Designing a nanobody against a MarR family regulator

A helical surface that mixes hydrocarbon with charge poses a chemical problem: a binder must bury nonpolar groups while compensating any polar groups that it strips of water. The site considered here, on a bacterial transcriptional regulator of the MarR family, set phenylalanines, leucines and alanines among glutamates, histidines and basic residues.

Target sequence: MGEEKDLLSGDYRALAEFRYQIRKFLRFSEEAARTAGLEPQQHQLLLAVKGLPEGARATIGEIADRLQIQHHSTVELVDRLEQHGYVNRKRSDRDKREVLIVLTPKSERILRELSVHHQELLLEHGTSLVTSLKKSMNAKDRGKKEKSAPAKLKSRAAAAQD

Starting nanobody: QVQLQESGGGLVQPGGSLRLSCAASGSIFRLSIVGWYRQAPGKQRELVAAIIGATAANYADSVKGRFTISRDNAKNTVYLQMNSLKPEDTAVYYCTAFTFLSAGFYWGQGTQVTVSS

All structures and binding effects described here, however plausible, were computed rather than measured. Residues are numbered sequentially along each chain, not by an antibody scheme.

Initially, the binder's CDR1 loop placed Arg30 against target Glu120 and Glu124, Leu31 against target Leu121, and Ile33 against target Phe28. CDR2 met target Thr35 and Glu113, while Phe98 and Phe100 of CDR3 both touched target Phe28. Each trial altered the baseline, meaning the best design so far, and its swaps were carried forward only where stated.

1. The swaps Ile28Asn and Ile52Val were predicted to be beneficial, and both entered the baseline. In CDR1, Ile28 had made no lasting contact, whereas Asn28 grazed target Glu124 and His125. In CDR2, the smaller valine kept target Thr35 and His117 but gave up Ala32. An amide may have suited that polar edge, although neither swap was tested alone.

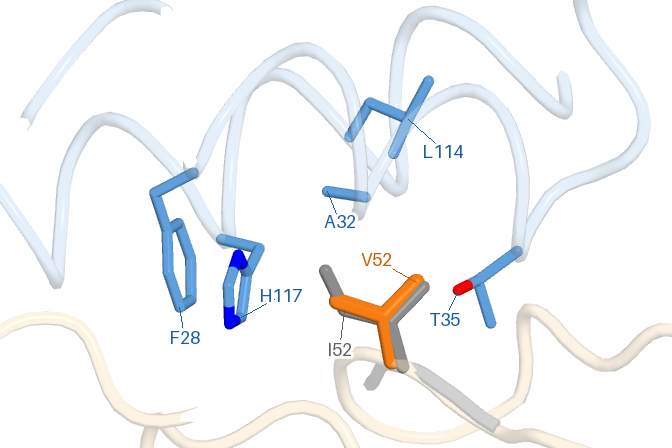
Ile52Val is shown with the old side chain in gray, the new one in orange, and target residues including Ala32, Thr35 and His117 in blue. Each close-up shows one of several predicted models, with close polar atoms joined by dashes; the text counts only contacts that most of the models share.

2. With Leu31Met and Phe98Asn, predicted affinity decreased. Methionine preserved leucine's contacts and added target Glu120. Asn98 exchanged the ring's packing against target Phe28 and Glu31 for a hydrogen bond to Arg27, and binder Phe105 lost target Glu31. The lost packing may have outweighed the gains, but the methionine could also have been responsible.

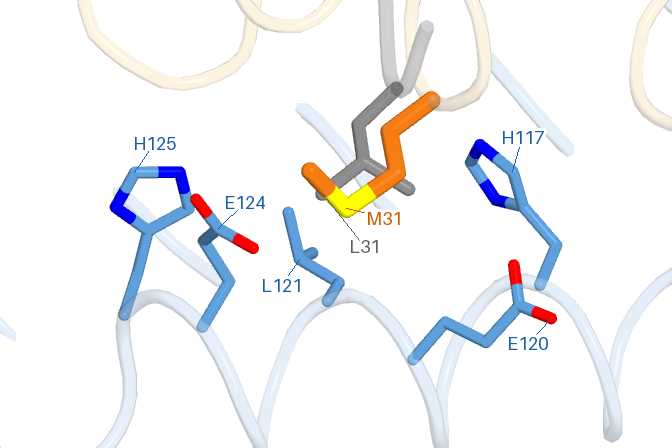
Leu31Met is shown with target His117, Glu120, Leu121 and Glu124.

3. Leu31Trp with Ile33Phe was strongly disfavored by the calculation. Leu31 had rested against target Leu121 and Glu124, and Ile33 against target Phe28, Glu31, Ala32 and Thr35. The variant could not be placed reliably, so crowding by the larger rings was only an inference.

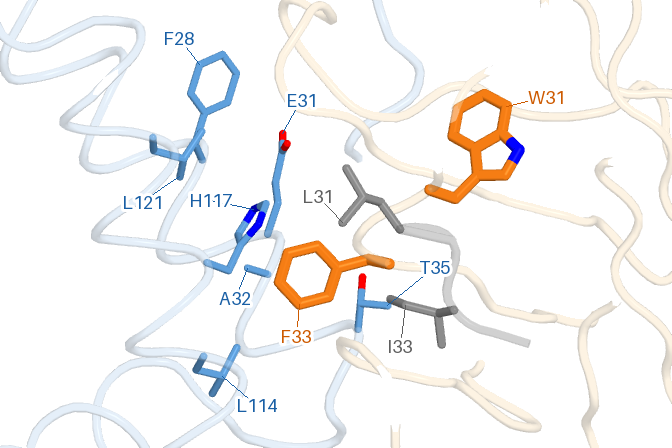
Ile33Phe and Leu31Trp are shown with target Phe28, Thr35, His117 and Leu121.

4. The variant carrying Leu31Met and Phe100Val ranked far lower. Phe100 had spanned target Lys24, Phe25, Phe28, Leu121 and His125, a reach that valine would be unlikely to match. No dependable binding geometry emerged to confirm this, and the accompanying methionine may have shared the cost.

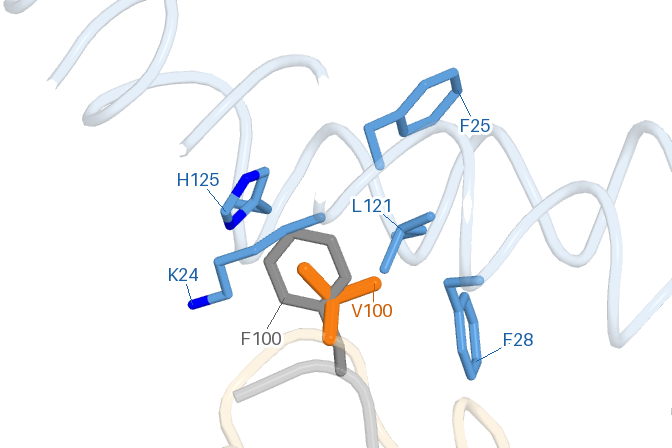
Phe100Val is shown with target Lys24, Phe25, Phe28, Leu121 and His125.

5. Ala50Leu alone was predicted to be highly deleterious. This CDR2 alanine had only brushed target Thr35, and the variant's position on the target was uncertain. There was probably too little room for more than a small side chain, a reminder that light contact need not mean empty space.

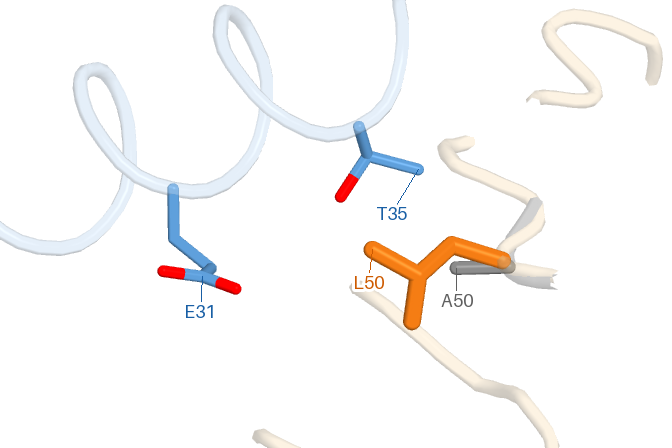
Ala50Leu is shown near target Glu31 and Thr35, with the variant overlaid on the earlier design's pose.

6. Ala56Leu increased predicted affinity and was kept. In CDR2, alanine had touched target Ala36 and Glu113; leucine retained these and extended to Ile110 and Leu114. Because the swap stood alone, the gain belonged to it, most likely through burial of this nonpolar patch.

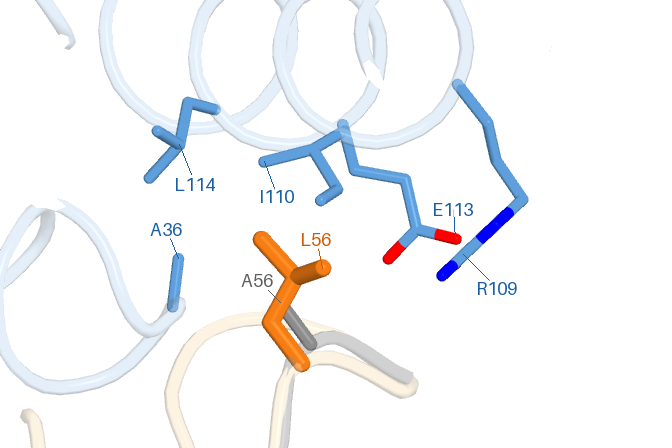
Ala56Leu is shown with target Ala36, Ile110, Glu113 and Leu114.

7. Ala54Pro and Leu101Glu were computed to be favorable and joined the baseline. Pro54 lay against target Glu113, where alanine had lacked a persistent contact. In CDR3, Glu101 preserved leucine's backbone hydrogen bond to target Lys24 and its contact with His125. Proline may have stiffened CDR2, and glutamate may have complemented the nearby lysine, but their contributions were not separated.

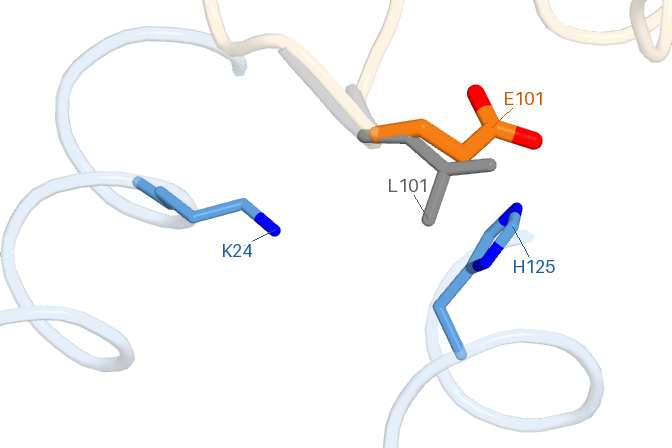
Leu101Glu is shown with target Lys24 and His125.

8. Leu31Asn with Glu101Gln ranked lower. Asn31 still met target His117 and Leu121, but replaced packing against Glu120 and Glu124 with a hydrogen bond to the latter. Gln101 kept glutamate's contacts without its charge. Either the cost of dehydrating Asn31 or weaker attraction to target Lys24 could have explained the decline.

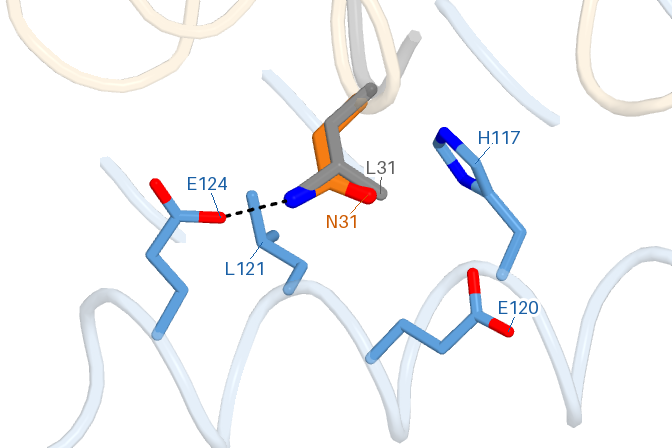
Leu31Asn is shown with target His117, Glu120, Leu121 and Glu124.

9. After Leu31Phe and Phe98Trp, predicted affinity decreased sharply. Both rings retained their predecessors' packing partners, but binder residue 31 lost its backbone hydrogen bond to target His117. Binder Asn58, Phe100 and Glu101 also lost interactions with target Thr35, Phe25 and Lys24, respectively. Such scattered losses suggested that added bulk had shifted the whole interface.

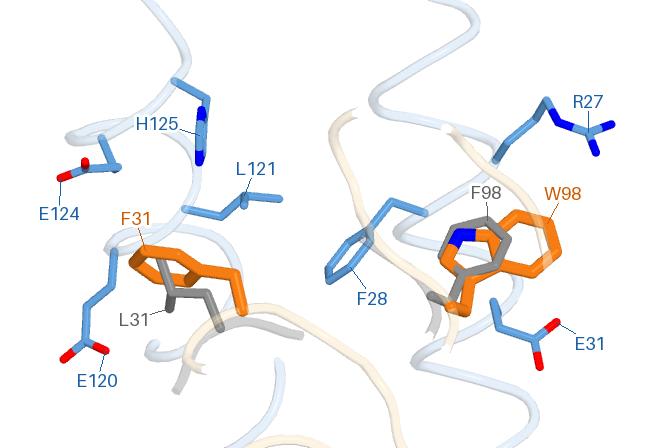
Leu31Phe and Phe98Trp are shown with target Arg27, Phe28, Leu121 and Glu124.

10. Thr55Ser with Phe98Lys was predicted to be neutral. In CDR2, serine kept a side-chain hydrogen bond to target Glu113 but lost the backbone one. Lys98 still touched target Phe28 while bringing its positive charge near Arg27, and CDR3 loosened its contact with target Lys24. These apparent drawbacks did not explain the essentially unchanged ranking.

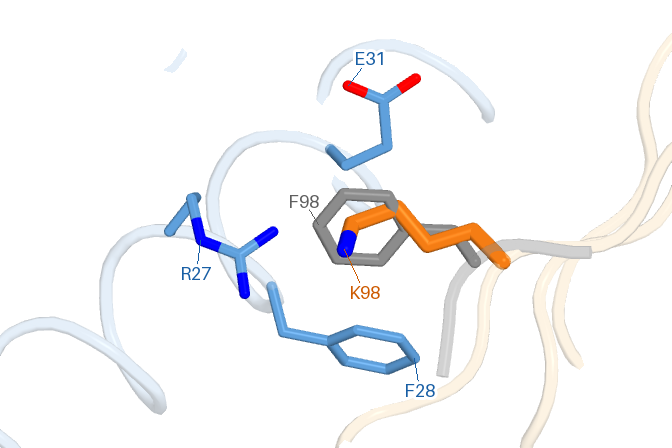
Phe98Lys is shown with target Arg27, Phe28 and Glu31.

11. Arg30Glu and Ile33Arg were computed to be very unfavorable. Charge reversal at binder position 30 removed the salt bridge to target Glu120. Arg33 gained a salt bridge to target Glu31 and a hydrogen bond to Thr35, but abandoned Phe28 and Ala32, while binder Leu31 lost target His117 and Leu121. The new polar pairings apparently could not repay these losses.

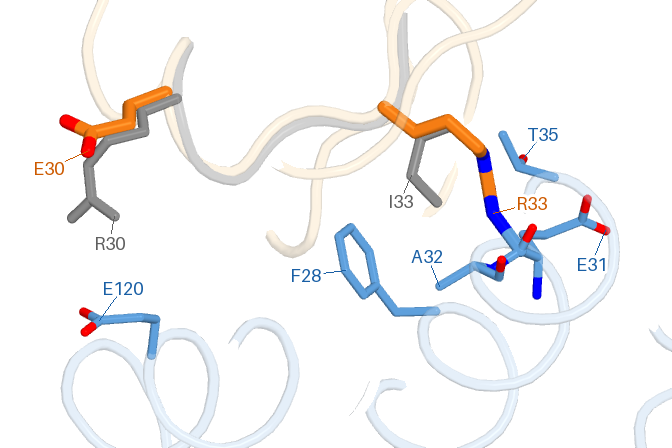
Ile33Arg and Arg30Glu are shown with target Phe28, Glu31, Thr35 and Glu120.

12. Thr55Ser by itself left predicted affinity about the same. The backbone hydrogen bond to target Glu113 again disappeared while the side-chain bond survived, suggesting that threonine's methyl group contributed little.

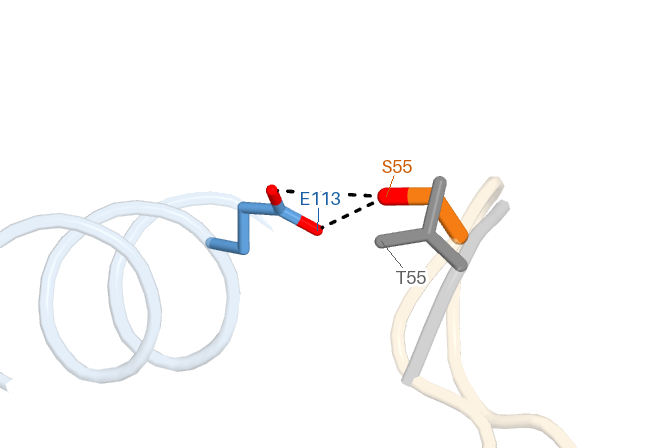
Thr55Ser is shown with target Glu113.

13. Asn58Thr with Phe105Asp was neither favored nor disfavored. Thr58 in CDR2 reproduced asparagine's packing and backbone-to-backbone hydrogen bond with target Thr35, a bond that requires no particular side chain. Asp105 lost only a glancing contact with target Glu31. The rest of CDR3 traded contacts at target Lys24 for others at Arg27 and His125, with no evident net effect.

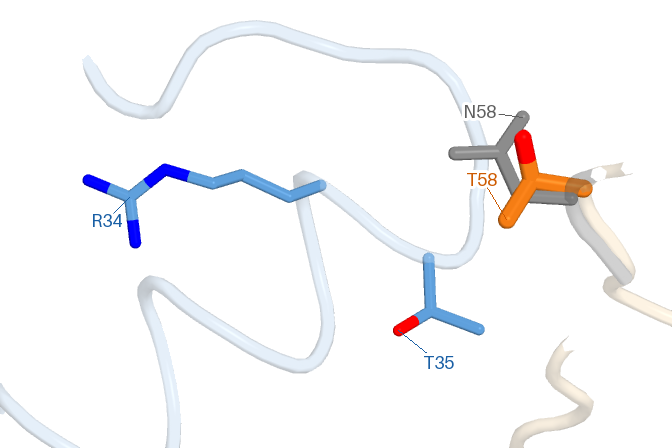
Asn58Thr is shown with target Arg34 and Thr35.

14. Leu56Ile with Phe98Asp was predicted to be deleterious. Isoleucine, which branches closer to the backbone, no longer reached target Ile110. Asp98 formed a salt bridge with target Arg27, but sat near the like-charged Glu31 and surrendered packing against Phe28. Either swap could have caused the decline.

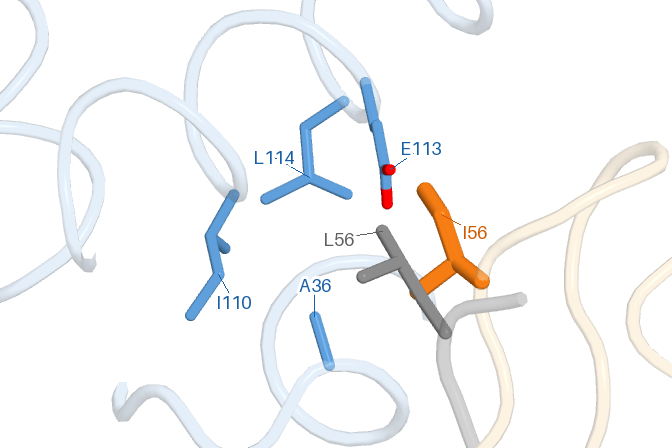
Leu56Ile is shown with target Ala36, Ile110, Glu113 and Leu114.

15. Ile51Leu and Thr99Ala together ranked lower. Binder residue 51 skimmed target Thr35 before and after, and residue 99 lost only a faint contact with target Phe28, while binder Arg30 gained a salt bridge to target Glu124. The contacts did not account for the result; altered support for the loops was one possibility.

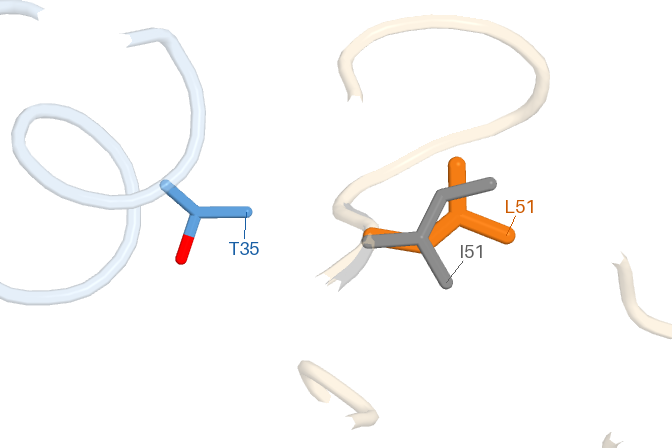
Ile51Leu is shown with target Thr35.

16. Phe98Lys alone ranked about level with the baseline. Lysine lay against target Phe28 and Glu31 but no longer Arg27, and binder Glu101 exchanged its hydrogen bond to target Lys24 for one to His125. Lysine's long hydrocarbon stem plausibly stood in for part of the ring.

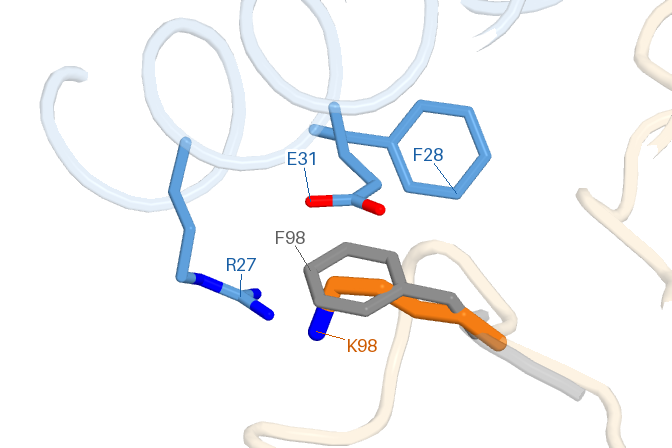
Phe98Lys is shown beside target Arg27, Phe28 and Glu31.

The best design overall was the baseline established in trial 7, carrying Ile28Asn, Ile52Val, Ala54Pro, Ala56Leu and Leu101Glu. It ranked far higher than the starting nanobody, and its interface was predicted with moderate confidence.

Final nanobody: QVQLQESGGGLVQPGGSLRLSCAASGSNFRLSIVGWYRQAPGKQRELVAAIVGPTLANYADSVKGRFTISRDNAKNTVYLQMNSLKPEDTAVYYCTAFTFESAGFYWGQGTQVTVSS

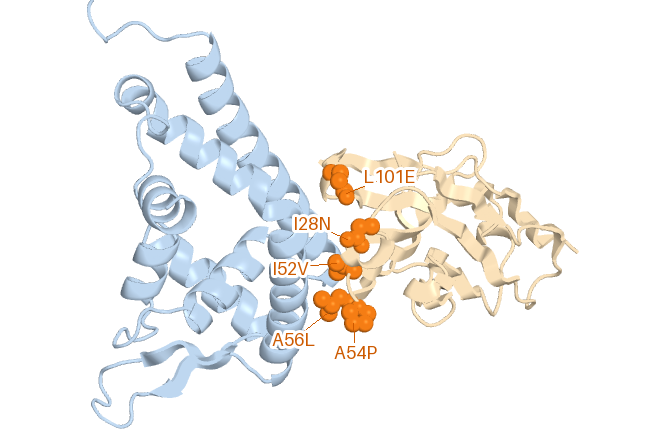
The final complex is shown with the target in pale blue, the binder in pale orange, and side chains that differ from the start as orange spheres.

For this target, the predictions favored closely fitted nonpolar side chains bordered by polar ones. The clearest preference was for leucine at binder position 56, reaching target Ile110 and Leu114. Binder Leu31, Ile33 and Phe100 formed the modelled core over target Phe28 and Leu121, and every variant that altered them ranked lower, although always with a second swap present. Around them, the favored design placed Arg30 against target Glu120, Asn28 against target Glu124, Pro54 and a hydroxyl at position 55 against target Glu113, and Glu101 beside target Lys24.

The calculation tolerated serine at binder position 55, threonine at 58 and lysine at 98. It argued against leucine at 50 and, on the evidence of paired swaps, against aromatic rings at 31 and 33, a small residue at 100, a negative charge at 30, and new polar bonds bought at the expense of nonpolar packing.